Student: The binder covers a mostly helical surface, edged by loops, on a MarR family DNA-binding transcriptional regulator from Bacteroidota.

The target sequence is: MSKEIEFHFKSPTDSPGYLLGQVTMLWQRKLKKVLDPLDLTHTQFVLLASLGWLSKTNDNVTQVDIAKQSNADRMMVSKVLRTLEDKDFITRQEHETDTRAKTIKLTNKGEKILQKALVAVENADLDFFSFLDSKLASFNKYLVQLIDKNQD

The starting minibinder, 73 residues long, is: EKKLTKAEREAERALAERQHRNAQLGFEDKYKDYLADGGDPNDEEAVAEIRAMLDYQTIMFYWHLAWIEEQAQ

The predicted pose of the binder on its target:
Amino acid sequence: MSKEIEFHFKSPTDSPGYLLGQVTMLWQRKLKKVLDPLDLTHTQFVLLASLGWLSKTNDNVTQVDIAKQSNADRMMVSKVLRTLEDKDFITRQEHETDTRAKTIKLTNKGEKILQKALVAVENADLDFFSFLDSKLASFNKYLVQLIDKNQD
Amino acid sequence: EKKLTKAEREAERALAERQHRNAQLGFEDKYKDYLADGGDPNDEEAVAEIRAMLDYQTIMFYWHLAWIEEQAQ
Repeated sequence: MSKEIEFHFKSPTDSPGYLLGQVTMLWQRKLKKVLDPLDLTHTQFVLLASLGWLSKTNDNVTQVDIAKQSNADRMMVSKVLRTLEDKDFITRQEHETDTRAKTIKLTNKGEKILQKALVAVENADLDFFSFLDSKLASFNKYLVQLIDKNQD
Repeated sequence: EKKLTKAEREAERALAERQHRNAQLGFEDKYKDYLADGGDPNDEEAVAEIRAMLDYQTIMFYWHLAWIEEQAQ
């Protein structure tokens, strides 16, 4: 390493970006531990949850709707929805008004697994962030501020 | 400027190694999910995106080690 390189922080653990990366990876590993027994990847869970949420007010949810709701790449969404269909968690039907679009619906099996996954993920989140206790609201507020200030 | 003792440097090295291992395991978990989601292992751009956090943490790991060496003087 060059002797002339000077670090702004005295230690890497003073860097918020480095710490955020570490926390994110540990959090993702915790979620994987609770989702693996349900045979769901994180993306599979997110797409099922997006479908469940959208279905509360929309009888004609499409892949495009799910991709928008989950902020996910459309090609990846298509592949993951195929896997969820193969697992019998969703079905695809012709759209009421656009025969080239398909309506995506949860099966009874899909609803049951999604409900189990929602509980498991919520409990994992509560456990992971429980250290913050009364500071959780402030933590969330700062995260929202960072998101707002750095959006284009 | 305050320097670190040998014991403190050893603790920092153990921390750096633990943090780097966390990043390696995080990548492995993401890669397993990528394959389970139908991802193509030969899609170099997609795999590079999955590895990006590990690459960043690896750079920080080597800088951490360099910083520790500076604390011996």

How do they fit together?

Tutor: The binder's first helix runs from target Tyr18 and Gln22 past Arg29 and Lys32 to Thr41. Its second helix covers target Met25, Tyr18, Pro12 and the loop around Phe7. All structures and binding effects here are computed rather than measured. Each round makes swaps in the template, the best design so far.

Student: What do L25I and D33L do in the first helix?

Tutor: They are predicted to be harmful. Binder Ile25 still rests against target Arg29. Binder Leu33 touches target Lys32, Thr41 and His42 but cannot keep aspartate's salt bridge to Lys32, and binder Asp29 loses its bridge to target Arg29. Those losses may outweigh a new backbone hydrogen bond from binder Gly38 to target Lys79.

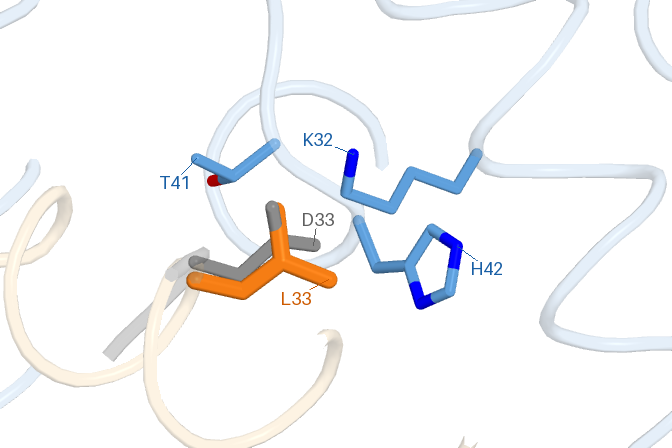
D33L, with the old side chain gray, the new one orange, and target Lys32, Thr41 and His42 blue. Dashes in these pictures mark polar contacts in a single prediction; some don't hold up in repeat predictions, and the text doesn't count them.

Student: What about A23I with Y56H, one in each helix?

Tutor: Predicted affinity is lower. Binder Ile23 reaches target Gln22 as well as Met25, but His56 gives up the tyrosine's contact with target Tyr18, and binder Gln57 leaves target Met25. New contacts elsewhere apparently fail to compensate, though neither swap can be blamed alone.

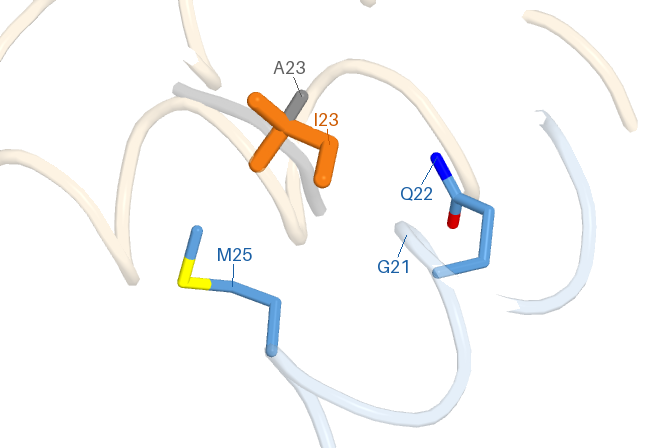
A23I beside target Gly21, Gln22 and Met25.

Student: And M60R, in the second helix?

Tutor: It is predicted to be harmless, with no gain. Binder Met60 lies against target Pro12 and Tyr18. Arginine keeps the Tyr18 contact and hydrogen-bonds to target Ser15 and the Pro12 backbone, perhaps an even trade of nonpolar for polar contact.

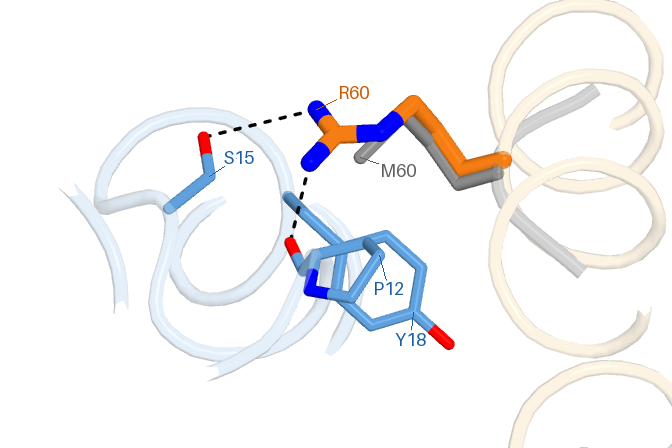
M60R with target Pro12, Ser15 and Tyr18.

Student: How do L25P and A66V fare?

Tutor: They give a far poorer predicted binder, which cannot be placed reliably on the target. In the template, Leu25 touches target Arg29 and Ala66 has no lasting partner. Proline lacks the amide hydrogen a helix needs, so disruption of the first helix is plausible, although this round does not separate the swaps.

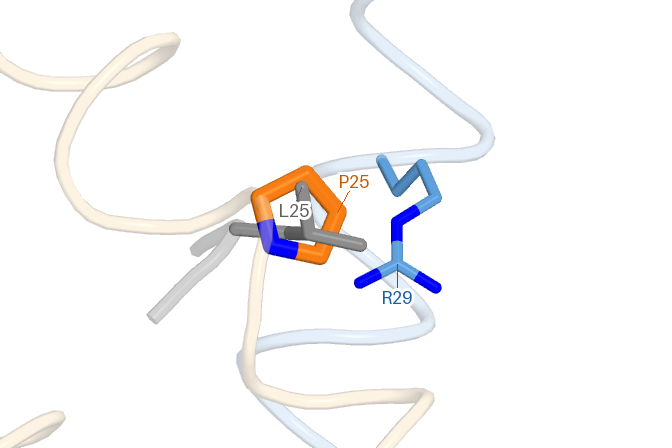
L25P with target Arg29.

Student: What happens with Y62N?

Tutor: Predicted affinity is about the same. Neither tyrosine nor asparagine at this second-helix position holds a contact with the target, which probably explains the tolerance. Binder Trp63 gains a contact with target Ser11, to no evident benefit.

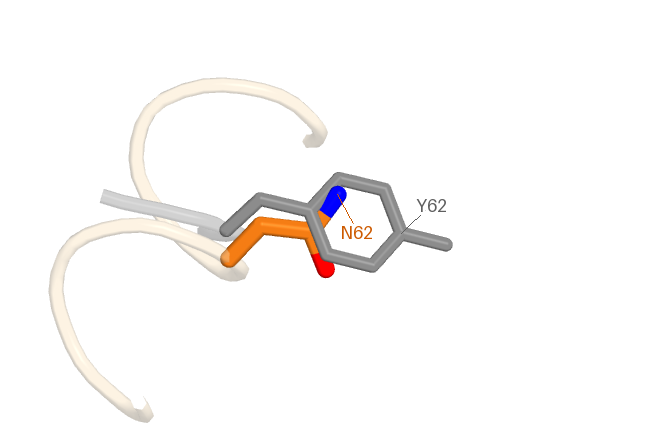
Y62N, with no target residue near enough to draw.

Student: And L25Q by itself?

Tutor: It is predicted to be harmless. Glutamine lies against target Arg29 as leucine does, suggesting that this contact does not require a purely hydrophobic side chain.

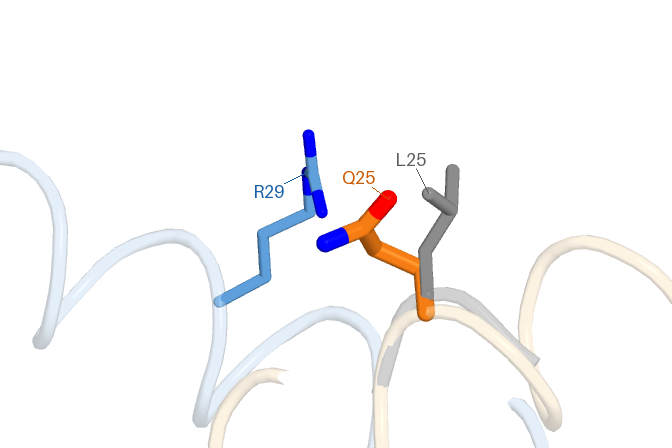
L25Q beside target Arg29.

Student: What comes of Y62S plus H64N?

Tutor: The result is a comparable predicted binder. Binder position 62 again has no steady partner, while Asn64 only grazes target Pro12, where histidine sits against it. That histidine contact seems to contribute little.

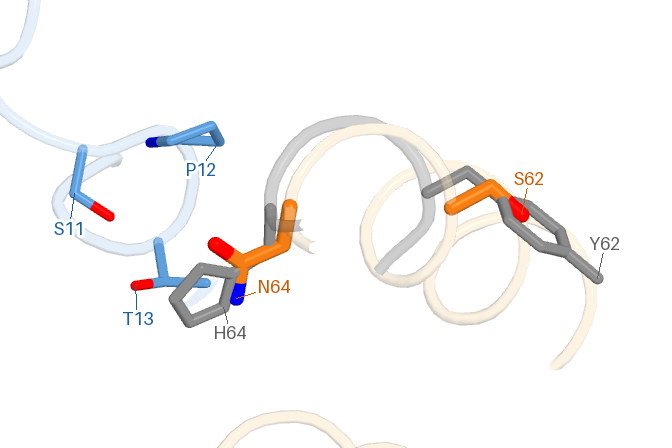
H64N and Y62S with target Ser11, Pro12 and Thr13.

Student: How about H20L and W63R?

Tutor: Predicted affinity is essentially unchanged. Binder position 20, in the first helix, makes no sustained contact either way. Arg63 keeps tryptophan's contact with target Phe7 and adds Phe9, so its long chain and flat tip may stand in for the ring.

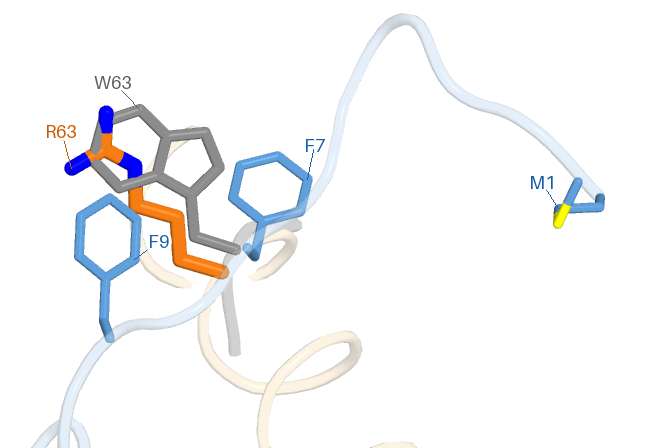
W63R with target Met1, Phe7 and Phe9.

Student: What do D29Q and G38P do together?

Tutor: They are predicted to destabilize the complex, so the starting design remains the template. Binder Gln29 touches target Arg29 and Lys32 but lacks the charge for aspartate's salt bridge to Arg29. In the binder's loop, Pro38 meets target Lys79, which glycine only brushes, and binder Asn22 gains a hydrogen bond to target Arg29. The lost bridge is a likely cost, though a stiffer loop could also matter.

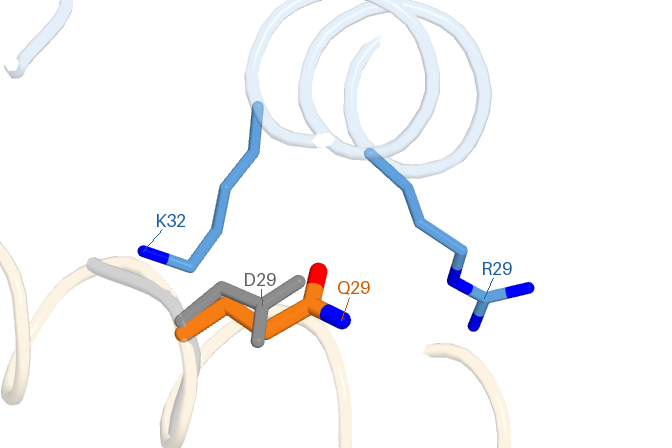
D29Q beside target Arg29 and Lys32.

Student: What about Q19H with H64F?

Tutor: The pair is predicted to be helpful and enters the template. In the first helix, His19 preserves glutamine's hydrogen bonds and packing with target Tyr18 and Gln22. Binder Phe64 covers target Thr13 as well as Pro12. That broader nonpolar contact may explain the gain, but His19 could contribute too.

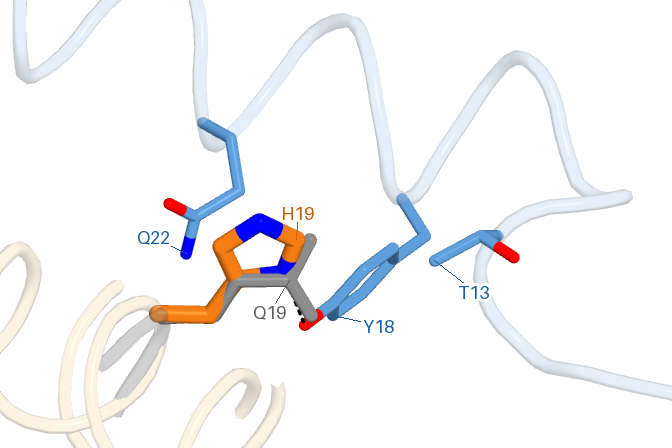
Q19H with target Thr13, Tyr18 and Gln22.

Student: And L25D with K32E?

Tutor: They are predicted to stabilize the complex, and both are carried forward. Binder Asp25 keeps leucine's contact with target Arg29 and adds a salt bridge to it. The binder's own Lys32 has no steady partner, whereas its replacement, Glu32, pairs with the target's Lys32. A more acidic first helix appears to suit this basic patch, though each swap's share is unknown.

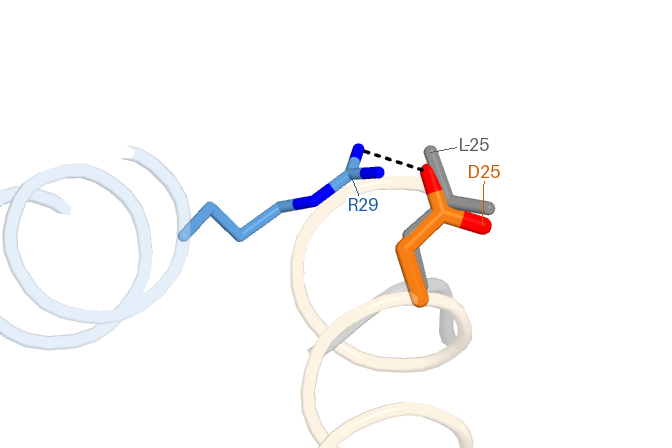
L25D beside target Arg29.

Student: What does F64L do to that template?

Tutor: Predicted affinity is lower, so Phe64 stays. Leucine retains target Pro12 but no longer reaches Thr13. Since histidine and asparagine also miss Thr13, the reach of the phenyl ring seems to matter beyond simple hydrophobicity.

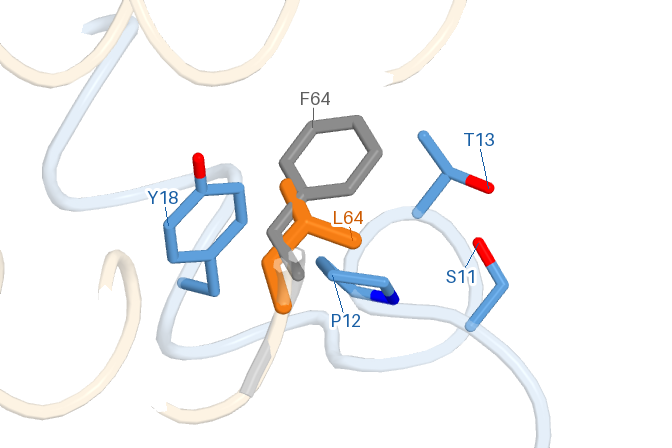
F64L with target Ser11, Pro12, Thr13 and Tyr18.

Student: How does a round with Q57N and A66S go?

Tutor: It is predicted to be harmless, and the template stands. Binder Asn57 keeps the hydrogen bond to target Gln22 but loses glutamine's packing against Tyr18 and Met25. Binder Ser66, like alanine, has no regular contact, and Trp63 slips off target Phe7. The contacts do not explain why these losses cost so little.

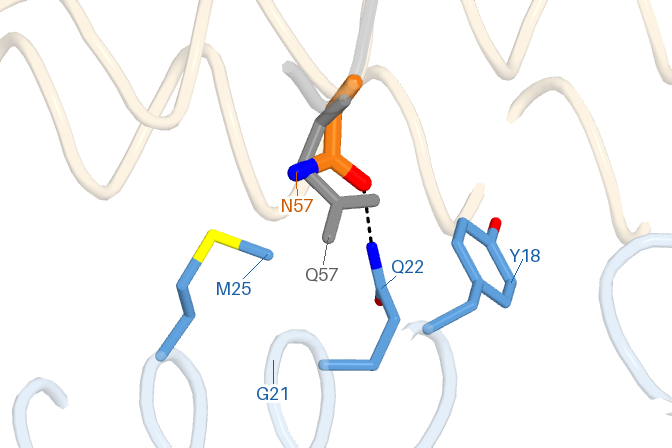
Q57N with target Tyr18, Gly21, Gln22 and Met25.

Student: And Y56N with Q57K?

Tutor: That pair is predicted to be very harmful. Binder Tyr56 only skims target Gly17 and Tyr18 in this template, and Asn56 holds neither. Binder Lys57 keeps target Met25 but loses Tyr18 and the hydrogen bond to Gln22. Binder Met53 also leaves target Met25, though other contacts form. Losing the Gln22 bond, which asparagine preserves, or placing a charge in this partly nonpolar site may be responsible, but Y56N could share the blame.

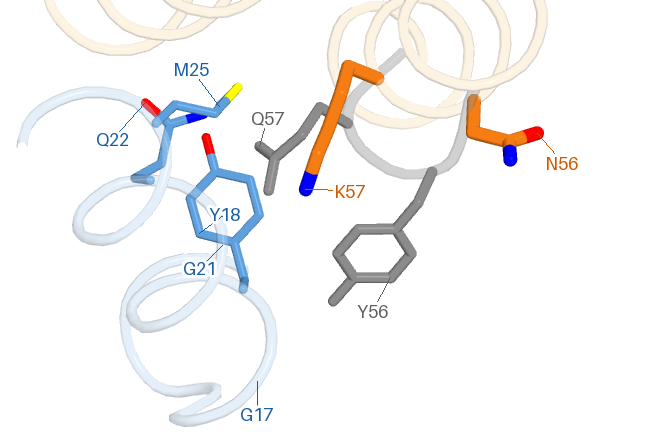
Q57K and Y56N with target Gly17, Tyr18, Gly21, Gln22 and Met25.

Student: What about Q57Y?

Tutor: It gives a better predicted binder, which becomes the template. Like glutamine, Tyr57 lies against target Tyr18 and Met25, but it also covers Gly21 and Gln22 and hydrogen-bonds to the backbone of Tyr18 and Gln22. Glycine has no side chain, so it probably leaves a hollow on the target helix that the ring can fill.

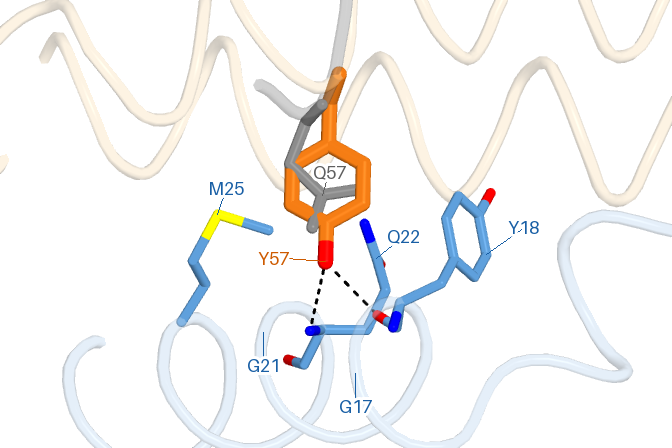
Q57Y with target Gly17, Tyr18, Gly21, Gln22 and Met25.

Student: What happens with D25M and D37M?

Tutor: Predicted affinity is far lower, and neither is kept. Binder Met25 touches target Arg29 without the salt bridge. At the end of the first helix, Met37 meets target Thr43 and Val80 but forfeits aspartate's hydrogen bonds to Thr41 and Gln44. Binder Trp63 also loses target Phe7. Nonpolar contact seems a poor substitute for these polar pairings.

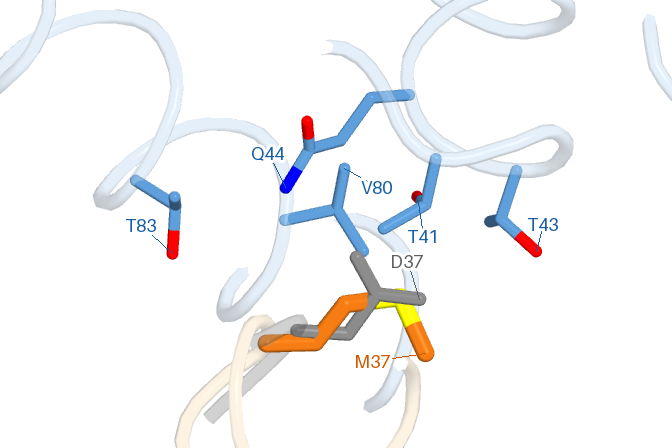
D37M with target Thr41, Thr43, Gln44, Val80 and Thr83.

Student: Which design is best overall?

Tutor: The one carrying Q19H, L25D, K32E, Q57Y and H64F. It is a far better predicted binder than the start, and its interface is modelled with confidence.

Its sequence is: EKKLTKAEREAERALAERHHRNAQDGFEDKYEDYLADGGDPNDEEAVAEIRAMLDYYTIMFYWFLAWIEEQAQ

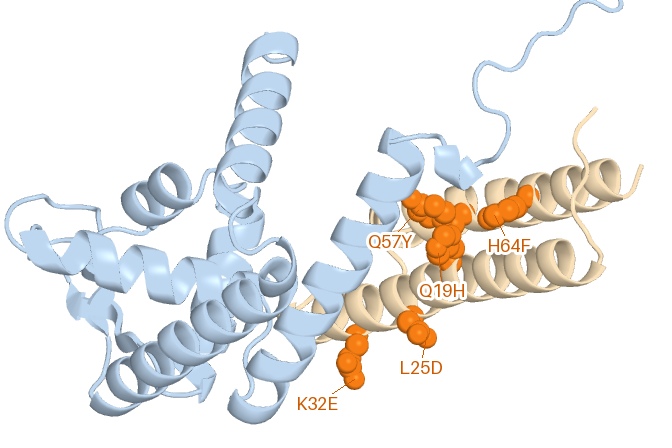
The whole final complex, with the target pale blue, the binder pale orange, and side chains that differ from the start as orange spheres.

Student: So what does this target want from a binder?

Tutor: The predictions favor an acidic first helix: binder Asp25 and Asp29 facing target Arg29, Glu32 and Asp33 facing target Lys32, and Asp37 bonding to target Thr41 and Gln44. Binder His19 and Asn22 supply hydrogen bonds around target Tyr18 and Gln22.

On the second helix, they favor large rings: Tyr57 over target Gly21, and Phe64 across target Pro12 and Thr13. Binder Met53, Met60, Trp63 and Trp67 complete that face, although positions 60 and 63 tolerate arginine and position 62 accepts small polar residues.

They disfavor trading the interface acids for neutral side chains, or Phe64 for leucine. On the less certain evidence of paired swaps, they also argue against proline within the first helix, lysine at binder position 57, and replacing binder Tyr56.